Designing a minibinder for a bacterial AbiEii/AbiGii family toxin

The binder covers a surface of this nucleotidyl transferase that includes an exposed, largely hydrophobic stretch of chain and a nearby patch of charged and aromatic side chains. The binder has 80 residues. All structures and binding effects here come from computation, and none is an experimental finding.

Target sequence: MERILQLLNEMETQGLILRYAIGGGMAVVFYAPPIMTNDLDIYTLLPPTNSPIIVLTPLYQFLITHGGQPKGEYVEVDGLPVQFVVAYNELVEEAIWQAREITFGTTKTRVPTAEHLIAIKLQAGRDKDLWHVKLLLEHATIDEELLNRILKRHGLMERWEAFLSAGGR

Starting binder: RLRRRRIIIVDDDDDVDFYFGDDGIRLVAVLRGDDDPDALRFIFENPGGKRLVVEVPDASALDEALDEIEDLIDDFFDDQ

Predicted structure:
């Protein structure tokens, strides 16, 4: 994993990516007991464009040029499938900008706060996402005041209340 | 010559026709995002394994994006 993070950092340096943070199930592993996760999702801010489409080829080609192997819809680097998740709303953008800087081995990287991960997964609302919310609430130290501000700012208080009343904790 | 590809987008009951040259380019995948259900991602590949990965962040605007995607296919794969 460390080599992949070094490649992502170089992509930021070259301007291929504006900013990234580790996302998906792998981000949860930084806060909770290890879960089975087979891939690396990268929350990705791209330089702005006027086009109705986003061309992701340069990102995946960068990985391929550095030893990545195309496998179906992914590029696999050192046995780990990598996927770029383009920031699709203000919540994900905020999570990337306010992500925690951490060190993995000797490599600097970013992981969203546990509070942003809860909000993102609550918004997505799939069964696996709500399971991740349960893990984060059980094992991470949650700043409840911060979480409530994030949920209010992004219109998620009704989903949060529904999650709690369904026995989500 | 152009080849018509009809793709059924699951969950919308819509299909989409792509028109691109007859030079072995194929559509590898059409993906609806796990985290963003409004986005569609398209992967095209030529016989040499060169891949074009394009995302339409709002599938409701796919018709507006089709001409640009088709132009991009032609431009990207013409340089081989």
């Amino acid at each position: 994993m460390e080599r992949i993070l070094q490649l992502l950092n170089e992509m930021e340096t070259q301007g291929l990516i504006l900013r990234y943070a580790i996302g998906g199930g792998m981000a949860v592993v930084f806060y909770a007991p290890p879960i089975m996760t087979n891939d690396l999702d990268i929350y990705t801010l791209l330089p702005p464009t006027n086009s109705p489409i986003i061309v992701l080829t340069p990102l995946y080609q960068f990985l391929i040029t550095h030893g990545g192997q195309p496998k179906g819809e992914y590029v696999e680097v050192d046995g780990l499938p990598v996927q770029f998740v383009v920031a699709y709303n203000e919540l994900v953008e905020e999570a990337i900008w306010q992500a925690r800087e951490i060190t993995f081995g000797t490599t600097k990287t970013r992981v969203p706060t546990a509070e942003h991960l809860i909000a993102i997964k609550l918004q997505a609302g799939r069964d696996k996402d709500l399971w991740h919310v349960k893990l984060l609430l059980e094992h991470a130290t949650i700043d409840e005041e911060l979480l409530n501000r994030i949920l209010k700012r992004h219109g998620l208080m009704e989903r949060w209340e529904a999650f709690l009343s369904a026995g989500g904790r | 010559r152009l080849r018509r590809r009809r793709i059924i987008i699951v969950d919308d009951d819509d299909d989409v026709d792509f028109y691109f040259g007859d030079d072995g380019i194929r559509l590898v995948a059409v993906l609806r995002g796990d985290d963003d259900p409004d986005a569609l991602r398209f992967i095209f590949e030529n016989p040499g394994g060169k891949r074009l990965v394009v995302e339409v962040p709002d599938a409701s605007a796919l018709d507006e994006a089709l001409d640009e995607i088709e132009d991009l296919i032609d431009d990207f794969f013409d340089d081989q």

At the start, the binder's third strand pairs with the backbone of target residues I54 to T57, its helix lies against target P52 and I53, and its loop at positions 34 to 36 reaches target Y88 and R126. Each variant is compared with the parent, the best design up to that point. Swaps always refer to binder residues.

What does E64->K do in the binder's helix?

Prediction: The variant should bind about as tightly as the parent. E64 only grazes target P52, and lysine finds no lasting partner, so the charge here seems to matter little. The parent stays.

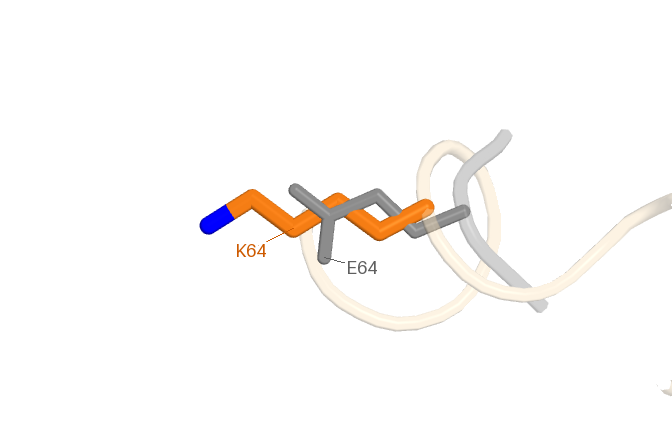
E64->K, with the old side chain gray and the new one orange; target residues, blue in close-ups, are too distant to appear. Each close-up shows one of several predicted models, with close polar atoms joined by dashes; the description keeps to bonds found in a majority of the models.

What happens with D35->N in the loop plus A65->Y and L72->S in the helix?

Prediction: This variant is predicted to bind more weakly and is dropped. In the parent, D35 forms a salt bridge with target R126, A65 skims target P52 and I53, and L72 rests against target V55. The variant cannot be placed reliably, so its new contacts are unknown and no single swap can be blamed.

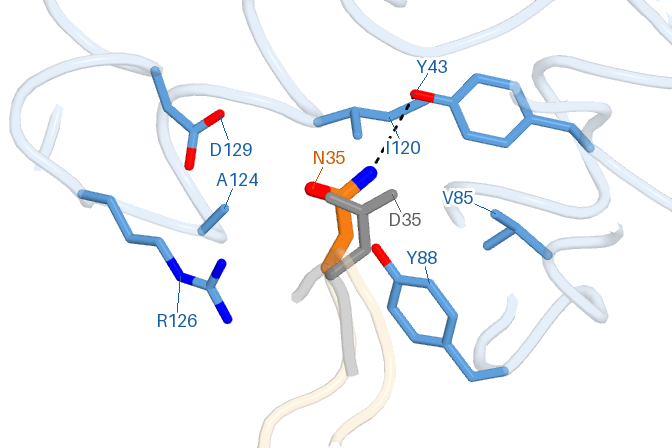
D35->N near target Y88, R126 and D129.

How does D35->N fare alongside V53->L and E55->Q in the third strand?

Prediction: No real change in binding is expected, and the parent stands. N35 trades the salt bridge to target R126 for a hydrogen bond. L53 touches target L56 and Y60 as valine did, and Q55 keeps the backbone bond to target I54. Strand pairing uses main-chain atoms, which may explain the tolerance.

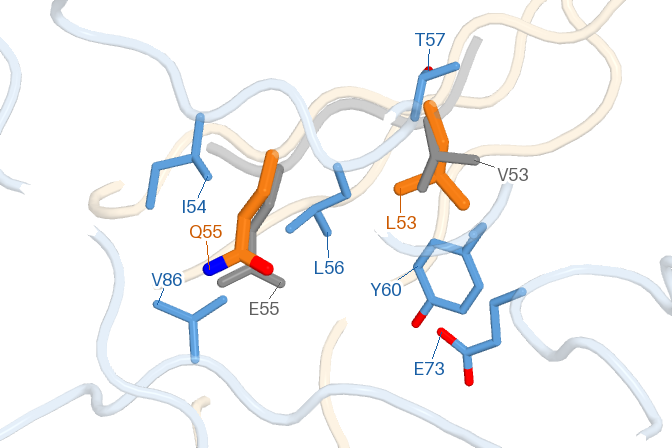
V53->L and E55->Q beside target I54, L56, T57 and Y60.

What about D36->N in the loop with V54->L in the third strand?

Prediction: The pair is predicted to bind more tightly and becomes the parent. N36 lies against target Y88, as aspartate did. V54 touched target I53, while the longer leucine also reaches V55. Extra hydrophobic burial is a plausible cause, though removing the loop charge may contribute.

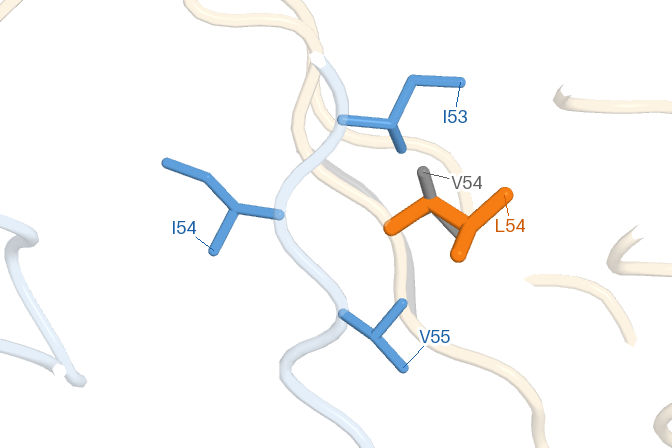
V54->L with target I53, I54 and V55.

What follows from L31->V in the first strand and L72->D in the helix?

Prediction: Modelled binding is essentially unchanged, so neither is kept. V31 still meets target E73. L72 touched target I53 and V55, whereas aspartate touches only I53. Accepting a charge suggests that position 72 sits at the rim of the hydrophobic patch.

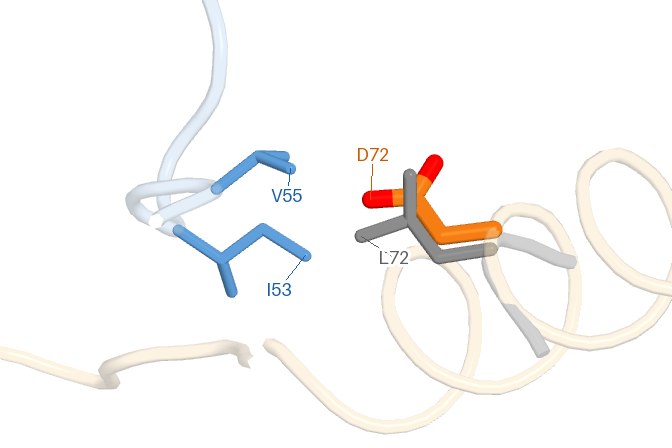
L72->D next to target I53 and V55.

How does the binder respond to L31->K and E55->T?

Prediction: It is predicted to bind more weakly, and the parent remains. Locally, both swaps look useful. K31 adds a salt bridge to target E73 and a hydrogen bond to Y74, and T55 adds side-chain contact with target I54, L56 and V86. However, binder R41 loses its hold on target L56 and the F84 backbone, and binder D34 approaches the like charges of target D39 and D41. These shifts may outweigh the gains.

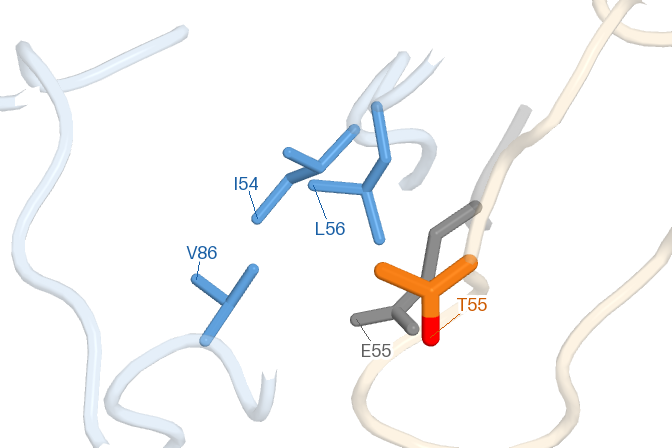
E55->T among target I54, L56 and V86.

What do L52->W and E55->D in the third strand do together with I69->Y in the helix?

Prediction: The variant is predicted to bind much more weakly and is discarded. The parent's L52 brushes target V55 and T57, E55 pairs with the target I54 backbone, and I69 leans on target I53. No dependable arrangement emerges for the variant. The large rings may crowd the binder's strand and helix, and aspartate is a poor strand former, but these are inferences.

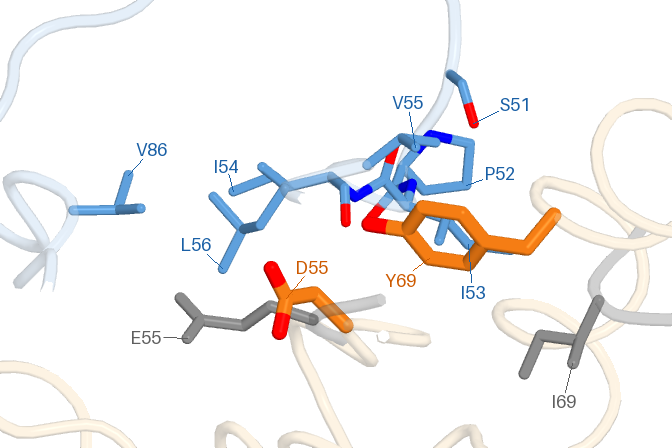
E55->D and I69->Y, overlaid on the parent's pose, near target I53, I54, L56 and V86.

What is the effect of D35->E alone?

Prediction: It is predicted to bind more tightly, and E35 is carried forward. Aspartate touched target V85 and Y88 and paired with R126, but sat near the negative target D41. Glutamate, one carbon longer, forms a salt bridge with target K121, hydrogen-bonds to Y43, and contacts Y43, Y88 and A124. The extra reach apparently finds better partners, despite the nearby negative charge of target D129.

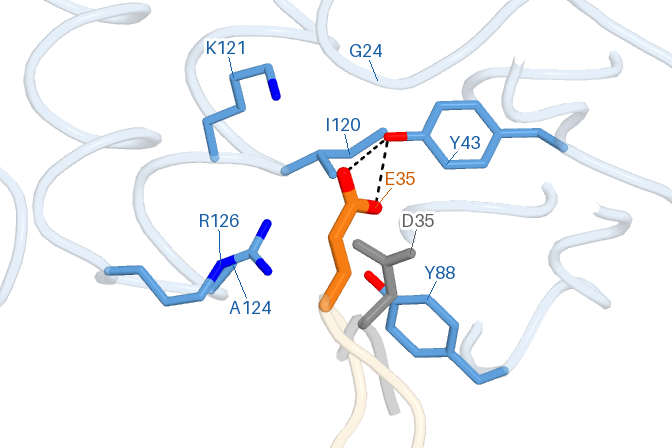
D35->E with target Y43, Y88, K121, A124 and R126.

What comes of combining R41->P in the second strand with E55->N and L72->F?

Prediction: This combination is predicted to bind far more weakly and is set aside. R41 had touched target L56 and hydrogen-bonded to Y60 and the F84 backbone, while E55 paired with target I54 and L72 met I53. The variant's position on the target is uncertain. Proline is a natural suspect, since it removes arginine's polar tip and disrupts strands, but it is not tested alone.

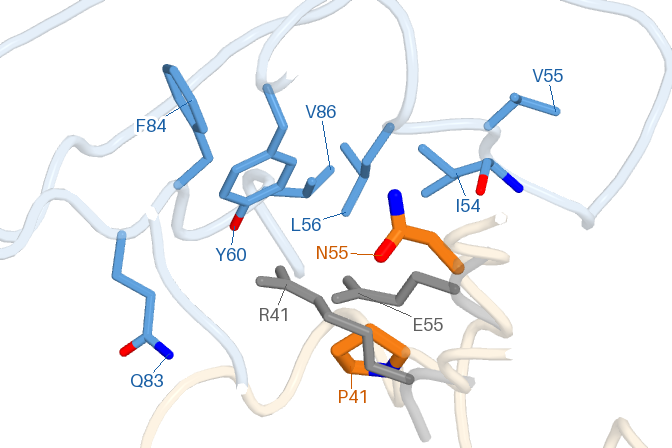
R41->P and E55->N, superimposed on the parent's pose, near target I54, L56, Y60 and F84.

What does R51->K do in the third strand?

Prediction: Although the charge is the same, it is predicted to bind more weakly, so arginine stays. R51 hydrogen-bonds to the backbone of target G72 and, through its own backbone, to T57. Lysine makes only glancing contact with T57. Arginine's longer reach and broad hydrogen-bonding tip probably matter here.

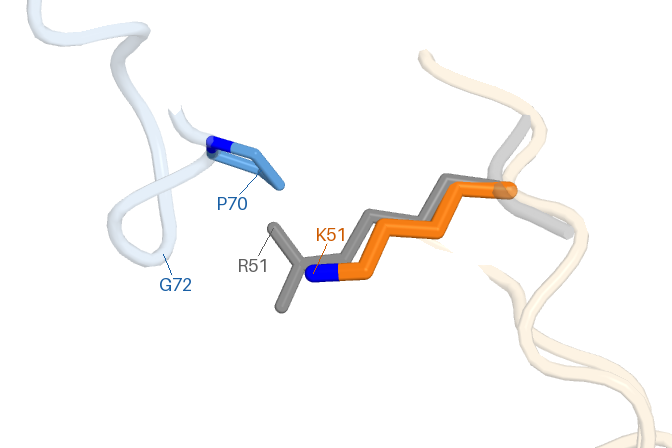
R51->K beside target P70 and G72.

How do E35->I in the loop and F76->Y in the helix compare with the parent?

Prediction: Binding is computed to be about equal, and the parent is retained. I35 gives up the polar links to target K121 and Y43 but nestles against Y43, V85 and V92. Y76 meets target T57 as phenylalanine did. Hydrophobic contact may compensate for the lost salt bridge.

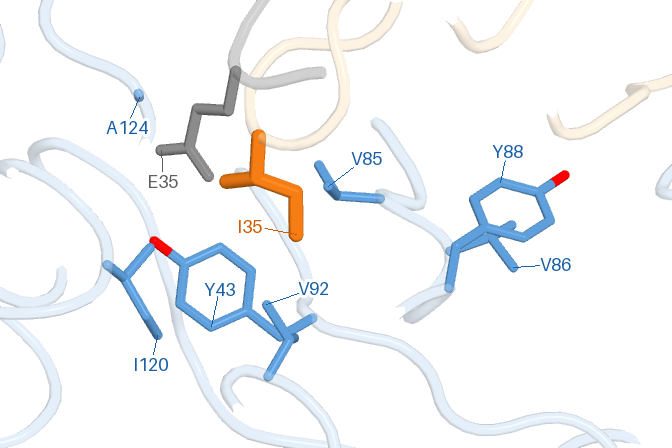
E35->I among target Y43, V85, Y88 and V92.

What happens when the third strand takes V53->T and E55->L?

Prediction: The variant is predicted to bind more tightly and takes over as parent. T53 keeps valine's contacts with target L56 and Y60 and adds a backbone pairing with T57. E55 offered just a backbone bond to target I54, whereas leucine also covers I54, L56 and V86. That hydrophobic fit likely helps. Still, threonine reached the same residues in a variant predicted to bind more weakly, so touching them is no guarantee.

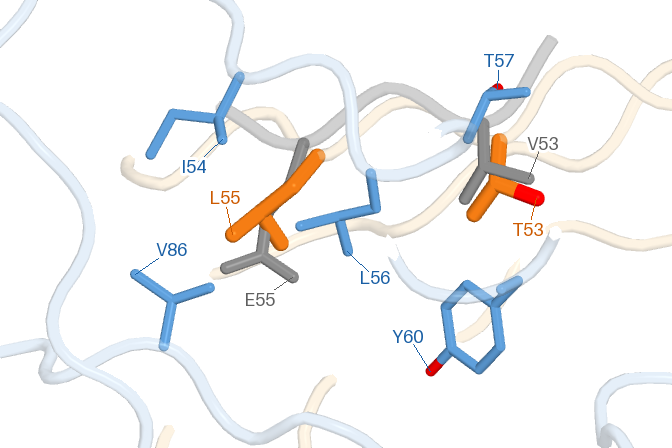
V53->T and E55->L against target I54, L56, Y60 and V86.

And what about T53->M with L55->W?

Prediction: This pair is predicted to bind much more weakly and is not adopted. Both side chains touch the same target residues as before, but position 53 loses a backbone pairing with target T57, and binder R41 loses its bond to target Y60. These changes hardly explain so large a drop. The extra bulk may strain the strand pairing.

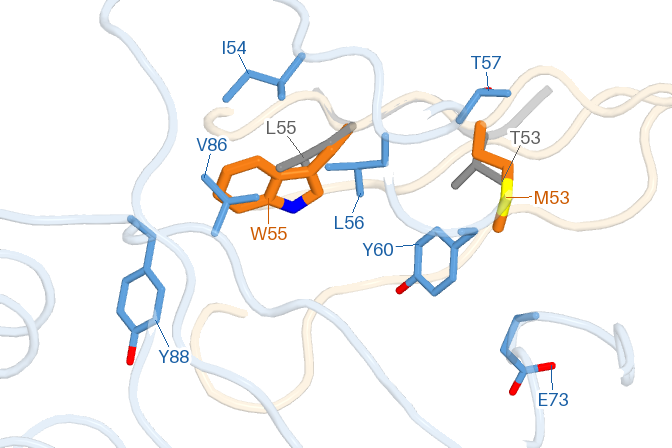
T53->M and L55->W around target I54, L56, Y60 and V86.

What do the loop swaps D34->E and P57->L do along with A65->L in the helix?

Prediction: Together they are predicted to bind more tightly, and all are kept. D34 made a backbone hydrogen bond to target R126, while E34 forms salt bridges with R126 and K128, though it lies near the negative target D41. L57 keeps proline's contact with target I54 and adds Y88. L65 extends alanine's contact from target I53 to P52. Each longer side chain reaches more of the target, so the credit cannot be divided.

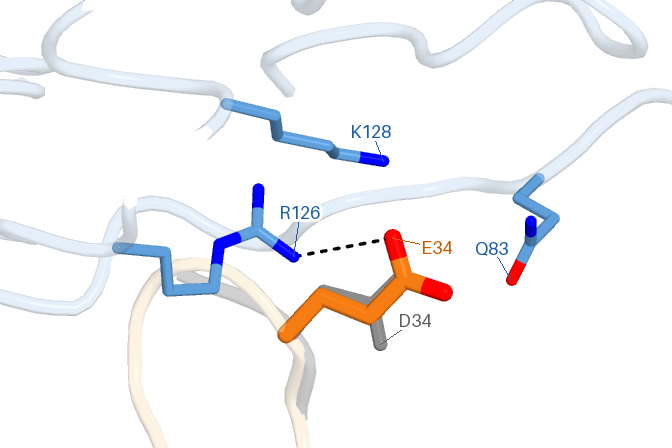
D34->E near target R126 and K128.

What does E35->P do in the loop?

Prediction: The variant is predicted to bind more weakly, so glutamate remains. Proline touches only target Y88, giving up Y43, K121 and A124, and neighbouring binder E34 loses its salt bridge to target K128. Unlike isoleucine, proline does not reach target Y43, and its rigid ring may reshape the loop.

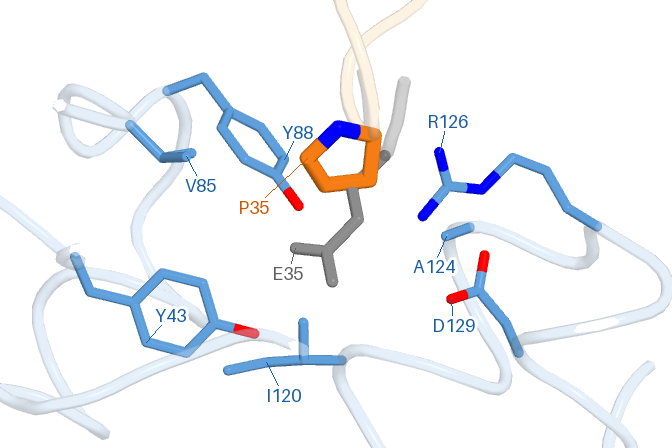
E35->P near target Y43, Y88, A124 and R126.

The best design overall carries D34->E, D35->E, D36->N, V53->T, V54->L, E55->L, P57->L and A65->L. It is predicted to bind far more tightly than the starting binder, and its interface is modelled with confidence.

Final binder: RLRRRRIIIVDDDDDVDFYFGDDGIRLVAVLRGEENPDALRFIFENPGGKRLTLLVLDASALDELLDEIEDLIDDFFDDQ

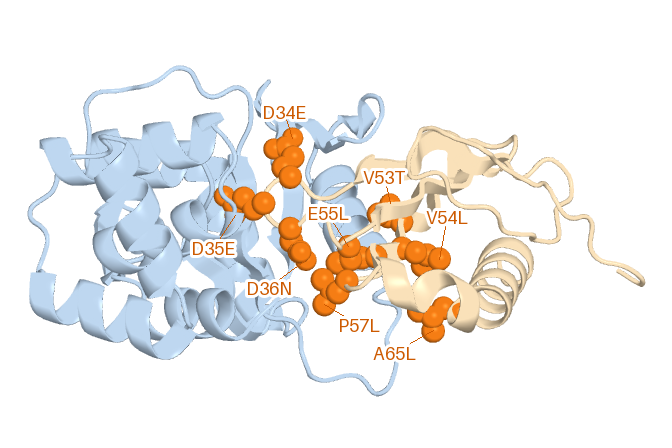
The final complex, with the target pale blue, the binder pale orange and side chains changed from the start as orange spheres.

What does this target want from a binder? The predictions favor a strand at binder positions 53 to 55 that pairs with the backbone of target I54 to T57, with a compact residue such as threonine at 53. They favor medium-sized aliphatic side chains around it, namely leucines at binder 54, 55, 57 and 65 and isoleucine at 69, covering target P52 to L56, V86 and Y88. In the binder's loop, they favor glutamate at 34 for target R126 and K128, and at 35 for target K121 and Y43, although isoleucine at 35 appears tolerated. Arginines at binder 41 and 51 supply hydrogen bonds to target Y60, Q83 and the G72 backbone, while binder 64 and 72 look more permissive.

The predictions disfavor proline at binder 35 and lysine at 51. They also argue against bulky residues along the paired strand, tyrosine at 65 or 69, and proline at 41, though those warnings rest on variants with several swaps at once.